# Mutating a nanobody against a putative pterin-4-alpha-carbinolamine dehydratase

Target sequence: MLPREPFKNIEEIKEELRSKGLRGWRITRGKVRSIVKRYRFKDFVEAVNFIERVKDIAEEMEHHPDICIFNYNNVKVSLTTHDAGGITQWDIELALRIEELYRSIKTSPKP

Starting nanobody, numbered sequentially along the chain: DVQLVESGGGLVQPGGSLRLSCAASESISGWYLMAWYRQGPGEQRELVAVIFRGGDPIYADSVKGRFTISRDNAKNMVYLLMSNLRPEDTAVYYCNRNKNSPWGQGTQVTVSS

Modelled complex:
């Protein structure tokens, strides 16, 4: 079986986030931990477009986040591996791809 | 559609080694992951190893320490180096980027005395 073992503790998760350069991600409290980040966009259209592109990444990786949009231009991304009961290497990789996407959006020329 | 061609399988004795190759019909440098799967007789296809775009691998417990997945973007190839092979490694091996993409014909690995 391919390992889906969660990180053992919060310190391992913190070190992984740090070593991968995943700044601004918060580790949730509770029995099943997640990593979360809140993104803010100019408007609802930009927020929805971001979610659409996250969908494409998630489908290719066959690993999906929890995503919500709120206050019209904010997107909250929450990552955990539900059937493993915690945060796994799959969540870290998805976070990396989402960060990559966000940086590309923020550095792209605007009409 | 992406086409994947697996090669490098064969008949080996227990303890032997093989290197499997996967040739892709398009550039793999942008793919978020590549994986090797295997399917033994009467079994479901199972993930064996994954390599992420950044080079980090994940292995099934049954092959950890014996198999190494790698990718060569310049040659458009993905590899699976198998060492210390066991009879239970006998299977048809497939590479793919995810289970929803078209499958190749695979390459047969048989480990027997």
């Amino acid at each position: 079986m391919l390992p889906r073992e969660p990180f053992k503790n919060i310190e391992e998760i913190k070190e992984e986030l740090r070593s991968k350069g995943l700044r601004g991600w918060r580790i949730t409290r509770g029995k099943v931990r997640s990593i979360v980040k809140r993104y803010r966009f100019k408007d609802f259209v930009e927020a929805v477009n971001f979610i659409e592109r996250v969908k494409d990444i998630a489908e290719e990786m066959e690993h999906h986040p929890d995503i919500c949009i709120f206050n019209y231009n904010n997107v909250k991304v929450s990552l955990t591996t539900h059937d493993a009961g915690g945060i796994t290497q799959w969540d870290i990789e998805l976070a990396l791809r989402i960060e990559e996407l966000y940086r590309s959006i923020k550095t792209s020329p605007k009409p | 559609d992406v086409q994947l061609v697996e090669s490098g399988g064969g008949l080996v004795q227990p303890g032997g080694s093989l290197r499997l190759s996967c040739a892709a019909s398009e550039s793999i440098s942008g793919w978020y992951l590549m994986a090797w799967y295997r399917q033994g007789p009467g079994e479901q296809r199972e993930l064996v190893a994954v390599i992420f775009r950044g080079g980090d691998p994940i292995y099934a417990d049954s092959v950890k320490g014996r198999f190494t997945i790698s990718r060569d973007n310049a040659k458009n190839m993905v590899y699976l180096l198998m060492s210390n092979l066991r009879p239970e490694d006998t299977a048809v091996y497939y590479c793919n980027r995810n289970k929803n993409s078209p499958w190749g014909q695979g390459t047969q690995v048989t480990v027997s005395s």

All structures and outcomes here come from comparing computed models of the complex, not from measurements.

## Trial 1

Q: Binder Asp56, in CDR2, forms a salt bridge with target Lys20 but lies near the like-charged Glu93. Would Asp56Glu be a step backward?

A: No, the prediction is more like standing still. Glu56 rests against target Gln89, and losing both an attraction and a repulsion may even out. The starting design remains the template, the best design so far.

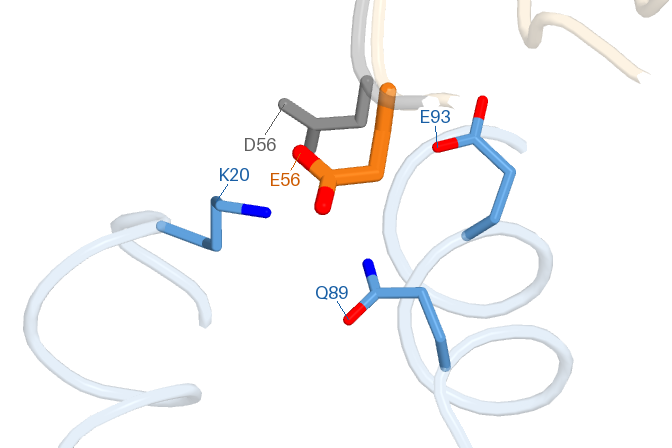
Asp56Glu, with the old side chain gray, the new one orange, and target Lys20, Gln89 and Glu93 blue. These views use one predicted model apiece and draw its polar contacts as dashes; the description keeps to bonds found in a majority of the models.

## Trial 2

Q: Binder Tyr32, in CDR1, lies against target Ile57, Glu60, Met61 and Arg97, while CDR3's Asn100 grazes target Glu62. With Tyr32Phe, Asp56Lys and Asn100Tyr, does the binder hold on differently?

A: Yes, its predicted hold is far weaker. No reliable binding position emerges, and no single mutation can be blamed.

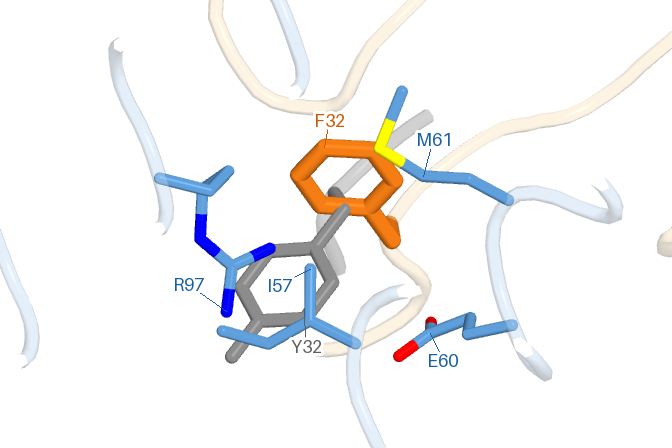
Tyr32Phe beside target Ile57, Glu60, Met61 and Arg97.

## Trial 3

Q: In CDR2, Arg53 pairs with target Glu100, Pro57 brushes target Gln89, and Ile58 contacts target Leu2, Pro3, Gln89 and Trp90. Would Arg53Met, Pro57Ala and Ile58Asn cost the binder its grip?

A: Yes, the modelled grip loosens sharply, leaving its placement uncertain. Putting polar asparagine on a largely hydrophobic patch may contribute.

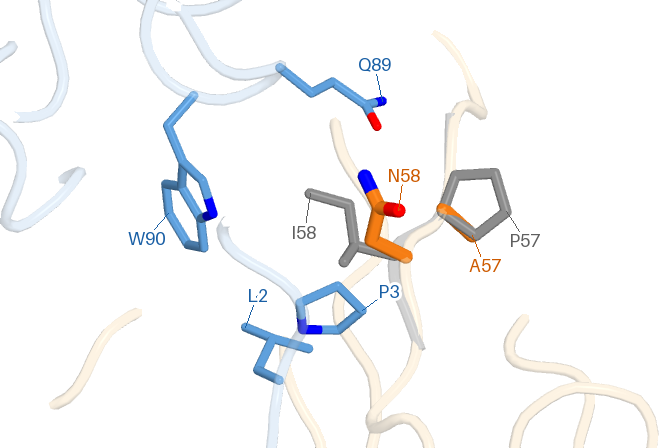
Ile58Asn and Pro57Ala, overlaid on the earlier pose, with target Leu2, Pro3, Gln89 and Trp90.

## Trial 4

Q: CDR3's Asn98 hydrogen-bonds to the target's Glu60 backbone and touches its Glu62. Would Asn98Phe set the binder back?

A: No, predicted binding stays level. Phe98 meets target Met61, Glu62 and Trp90, binder Lys99 gains a salt bridge to Glu62, and binder Asn100 takes over the backbone bond. These gains apparently only offset the loss, and the template stays.

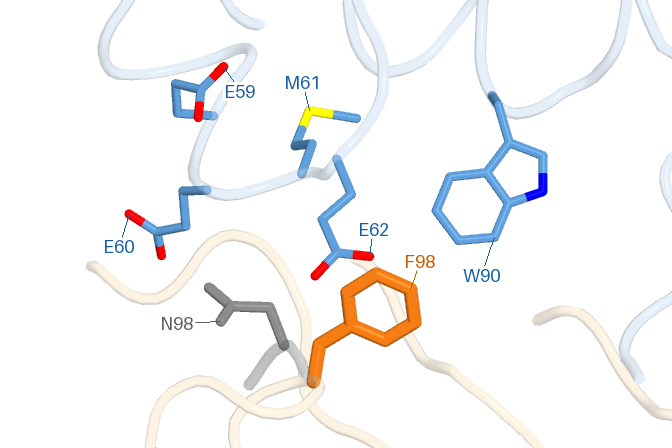
Asn98Phe among target Glu60, Met61, Glu62 and Trp90.

## Trial 5

Q: The binder's Arg97, in CDR3, forms a salt bridge with target Glu60. If we swap in Arg97Asp, plus Tyr32Ala and Ile58Leu at two packing positions, does the hold change?

A: Yes, it is predicted to weaken greatly, with no dependable pose. Aspartate may repel target Glu60, though its effect is not isolated.

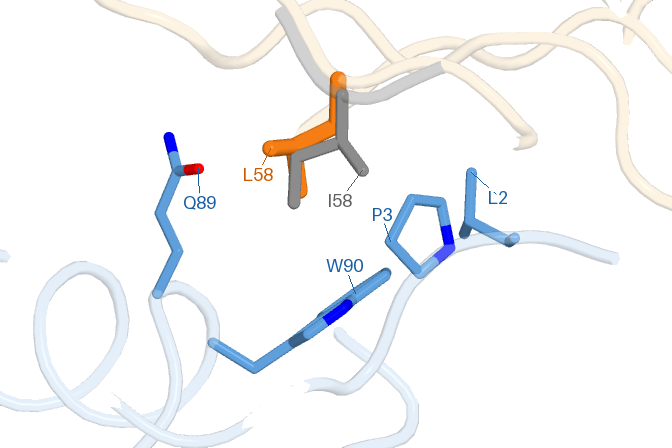
Ile58Leu, overlaid on the earlier pose, with target Leu2, Pro3, Gln89 and Trp90.

## Trial 6

Q: CDR2's Phe52 sits against target Trp90 and Glu93. Would a variant combining Phe52Leu, Tyr32Phe and Arg53Lys lose grip?

A: Yes, its computed grip is much looser, and no clear complex forms in the model. Each mutation is conservative, so exact shape may matter at one or more of these sites.

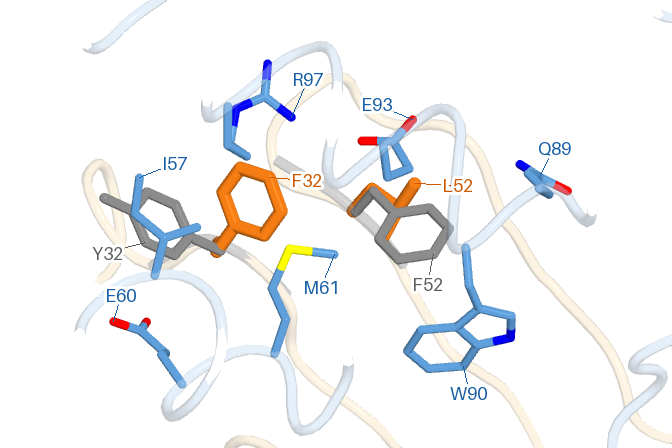
Tyr32Phe and Phe52Leu, overlaid on the earlier pose, near target Glu60, Met61, Trp90 and Glu93.

## Trial 7

Q: Binder Arg53 reaches target Glu100 while passing the target's positively charged Arg97. Would Arg53Ser alone be a step backward?

A: Yes, predicted binding worsens greatly, and the binder cannot be placed reliably. Serine removes the repulsion but is probably too small to offer any contact in place of the salt bridge.

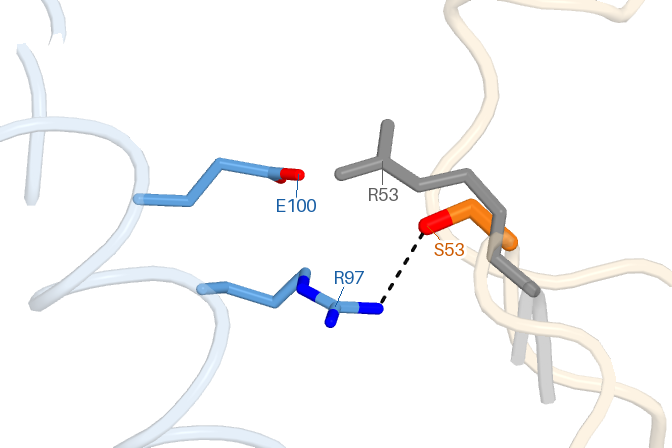
Arg53Ser beside target Arg97 and Glu100.

## Trial 8

Q: Binder Phe52 leans on target Trp90, while binder Arg97 and Asn98 engage target Glu60. Do Phe52Arg, Arg97Asp and Asn98Leu alter the hold?

A: Yes, the modelled hold is far poorer. Without a trustworthy pose, the lost aromatic packing and the reversed charge are only suspects.

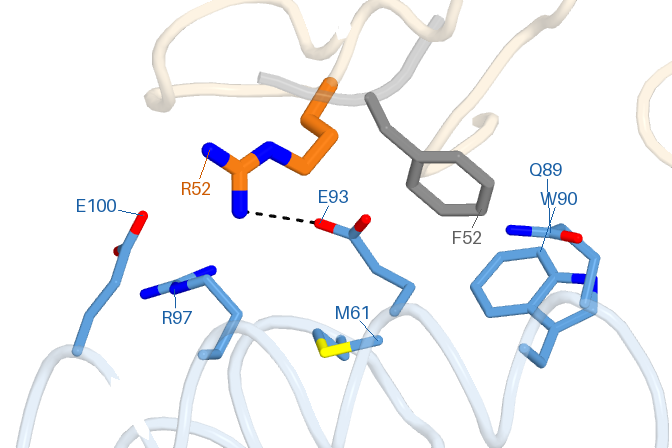
Phe52Arg near target Met61, Gln89, Trp90 and Glu93.

## Trial 9

Q: Binder Asn100 only skims target Glu62. Would Asn100Arg loosen the grip?

A: No, the expected grip is about the same. Arg100 settles against target Glu60, but this contact seems to add little, and the mutation is not kept.

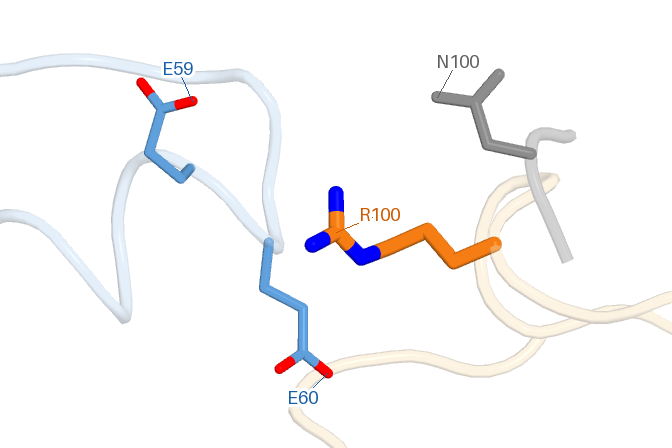
Asn100Arg near target Glu59 and Glu60, with the old binder overlaid on the new pose.

## Trial 10

Q: CDR3's Lys99 lies along target Glu62 and makes a backbone hydrogen bond to it. Would Lys99Ile, with Tyr32Arg and Ile58Leu, be a setback?

A: Yes, a large one is predicted, with no settled pose. Possible causes include removing a positive charge near target Glu62 and adding one near target Arg97.

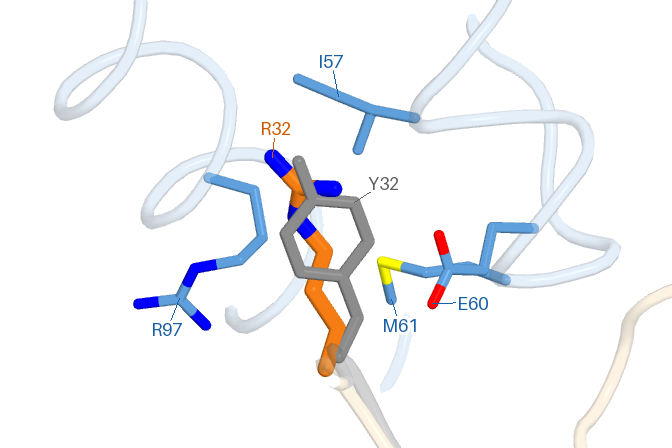
Tyr32Arg, overlaid on the earlier pose, with target Ile57, Glu60, Met61 and Arg97.

## Trial 11

Q: In CDR2, Arg53 bridges to target Glu100, Gly54 has no steady partner, and Ile58 covers the patch around target Trp90. With Arg53Leu, Gly54Ser and Ile58Leu, does the binder hold on differently?

A: Yes, it is predicted to hold on better, and this variant becomes the template. Leu53 packs against target Arg97, Ser54 hydrogen-bonds to target Glu93, and Leu58 keeps target Pro3, Gln89 and Trp90 but loses Leu2. Binder Asp56 also gains a hydrogen bond to target Gln89. Replacing repulsion with packing and adding hydrogen bonds plausibly outweighs the lost salt bridge, though the credit cannot be divided.

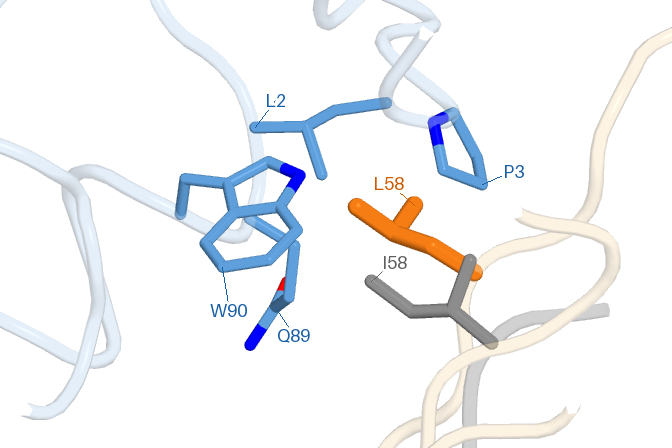
Ile58Leu beside target Leu2, Pro3, Gln89 and Trp90.

## Trial 12

Q: Binder Tyr32 still touches target Ile57, Glu60, Met61 and Arg97. Would a Tyr32Pro variant lose grip?

A: No, its modelled grip tightens, and Pro32 joins the template. It keeps all those partners except Ile57, while binder Arg97 now also packs against target Glu60. Proline's compact ring may stiffen CDR1 while preserving nonpolar contact.

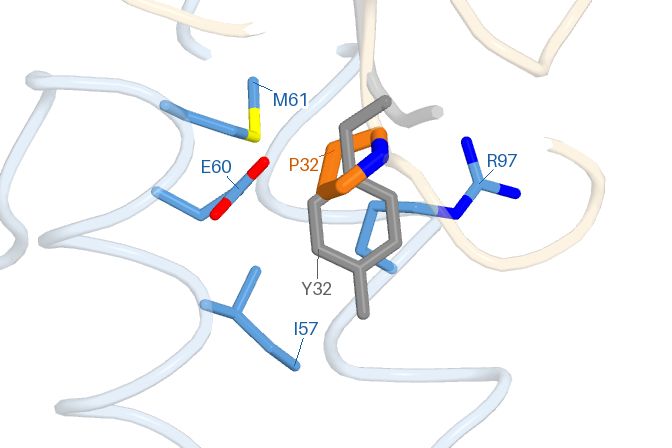
Tyr32Pro among target Ile57, Glu60, Met61 and Arg97.

## Trial 13

Q: Binder Lys99 retains its packing and backbone bond with target Glu62. Would Lys99Val be a step backward?

A: Yes, computed binding worsens severely, and the pose becomes uncertain. Short, branched and uncharged, valine probably suits this acidic neighbor less well than a long, positive side chain.

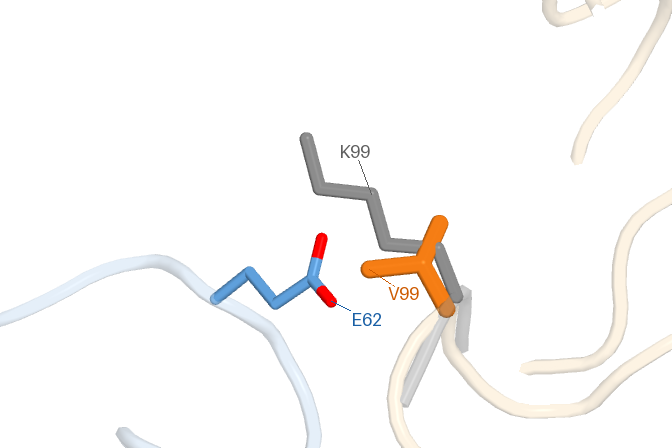
Lys99Val, overlaid on the earlier pose, with target Glu62.

## Trial 14

Q: Binder Asn100 makes only glancing contact with target Glu62. Does swapping in Asn100His change the hold?

A: Not really; the prediction is much as before. His100 touches target Glu60 and hydrogen-bonds to its backbone, and binder Asn98 bonds to the target's Met61 backbone. The extra contacts bring no evident benefit, so the template stays.

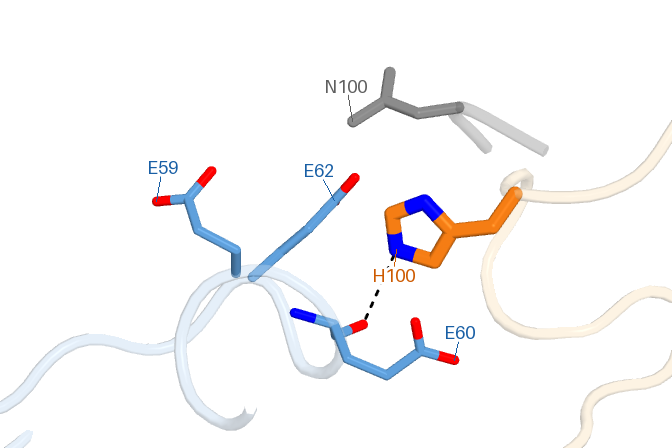
Asn100His beside target Glu59, Glu60 and Glu62.

## Trial 15

Q: CDR2's Tyr59 lightly brushes target Leu2 and Pro3. Would Tyr59Asp weaken the grip?

A: Yes, the predicted grip loosens. Asp59 makes the same faint contacts, binder Phe52 gains target Gln89, and binder Arg97 loses its packing against target Glu60. The local contacts do not explain the decline, which may be indirect.

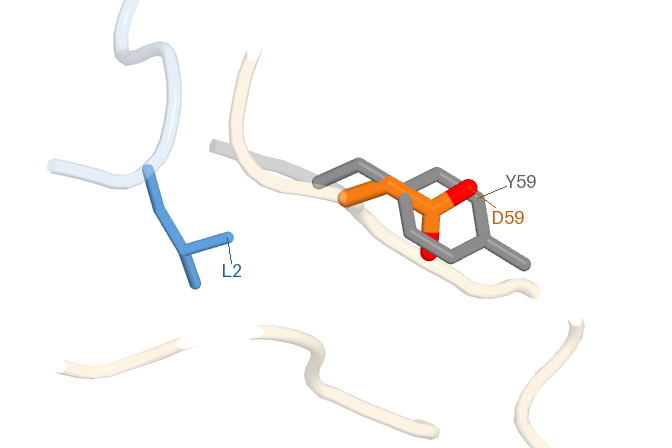
Tyr59Asp near target Leu2.

## Trial 16

Q: CDR2's Val50 nestles against target Leu2 and Trp90. Would Val50Met set the binder back?

A: Yes, predicted binding is far worse. The binder adopts a different pose, with Met50 against target Glu60 and Met61. The longer side chain probably does not fit the original space.

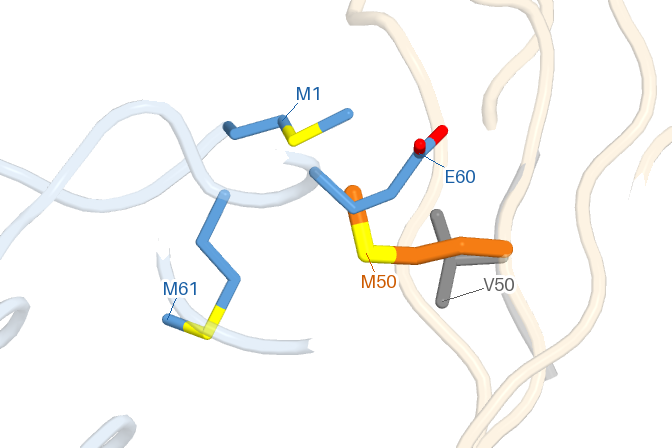
Val50Met near target Met1, Glu60 and Met61, with the old binder overlaid on the new pose.

## Trial 17

Q: Binder Asp56 bonds with target Lys20 and Gln89 but sits near the acidic Glu16 and Glu93. Binder Asn98 hydrogen-bonds to target Glu60 and, like Lys99, touches target Glu62. Do Asp56Ala, Asn98Phe and Lys99Arg change the hold?

A: Yes, the modelled hold improves, and all three enter the template. Ala56 makes little contact, Phe98 covers target Met61, Glu62 and Trp90, and Arg99 forms a salt bridge with Glu62. Binder Asn100 engages target Glu60, while binder Leu58 loses target Gln89. Since Asn98Phe alone is neutral on the earlier template, relief of repulsion at position 56 may contribute, or the mutations may work together.

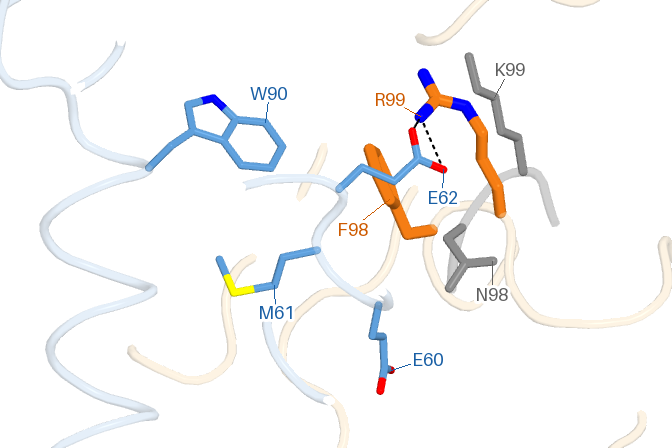
Asn98Phe and Lys99Arg with target Glu60, Met61, Glu62 and Trp90.

## Trial 18

Q: Binder Leu53 rests on target Arg97, binder Tyr59 grazes target Leu2 and Pro3, and binder Arg97 pairs with target Glu60. Would Leu53Arg, Tyr59Glu and Arg97Lys loosen the grip?

A: Yes, the expected grip loosens greatly. Arg53 regains its salt bridge to target Glu100, and Lys97 keeps the one to Glu60. However, target Arg97 again faces a like charge and loses contact with binder Pro32. Glu59 still makes little contact, but an acid here may hurt, as in Trial 15.

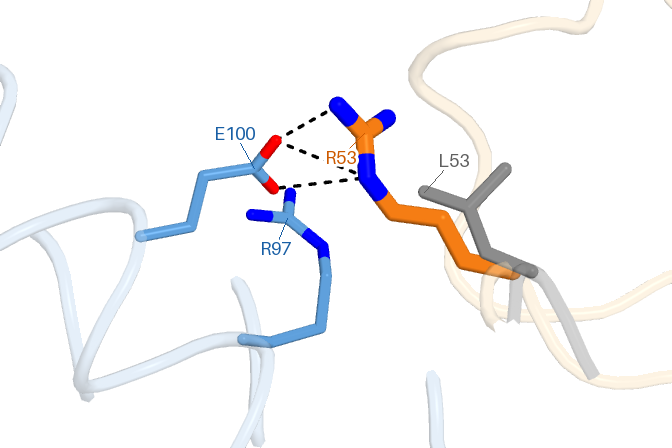
Leu53Arg beside target Arg97 and Glu100.

## Trial 19

Q: Binder Arg99 lies against target Glu62 and forms a salt bridge with it. Would Arg99Lys be a step backward?

A: No, predicted binding stands still. Lys99 makes the same contacts, suggesting that either long, positive side chain serves. The template keeps Arg99.

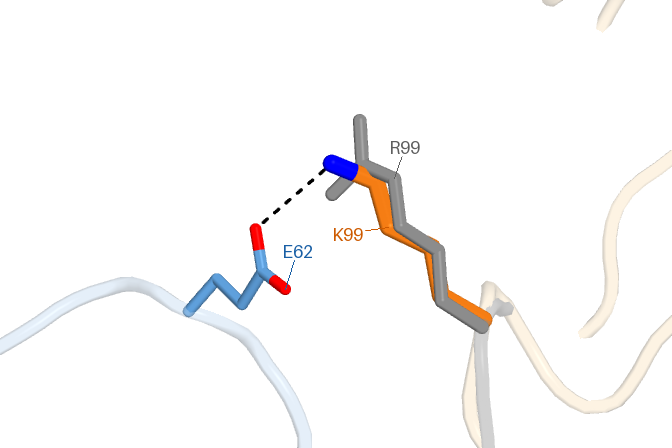
Arg99Lys beside target Glu62.

## What this target wants

The best design comes from Trial 17 and is predicted to bind far better than the starting nanobody. It carries Tyr32Pro, Arg53Leu, Gly54Ser, Asp56Ala, Ile58Leu, Asn98Phe and Lys99Arg.

Final sequence: DVQLVESGGGLVQPGGSLRLSCAASESISGWPLMAWYRQGPGEQRELVAVIFLSGAPLYADSVKGRFTISRDNAKNMVYLLMSNLRPEDTAVYYCNRFRNSPWGQGTQVTVSS

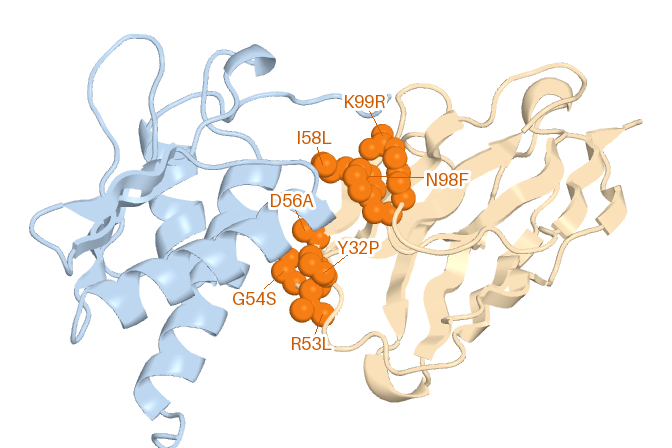
The final complex, with the target pale blue, the binder pale orange and the mutated side chains as orange spheres.

The predictions favor hydrophobic cover over the target's helical Met61 and Trp90, supplied by binder Pro32, Leu33, Phe52, Leu58 and Phe98. Framework Leu47 and CDR2's Val50 meet the target's Leu2, which lies in a loop.

Around this core, they favor positive side chains at binder positions 97 and 99, facing target Glu60 and Glu62. The preferred CDR2, whose changes appear only in combinations, has leucine at 53 against target Arg97, serine at 54 bonding to target Glu93, and a small neutral residue at 56. Binder position 100 tolerates asparagine, arginine or histidine.

The models argue against serine at binder position 53, valine at 99, methionine at 50 and aspartate at 59, and probably against an acid at 97. Overall, they favor side chains that fit the available space and complement nearby charges, and they do not reward every added contact.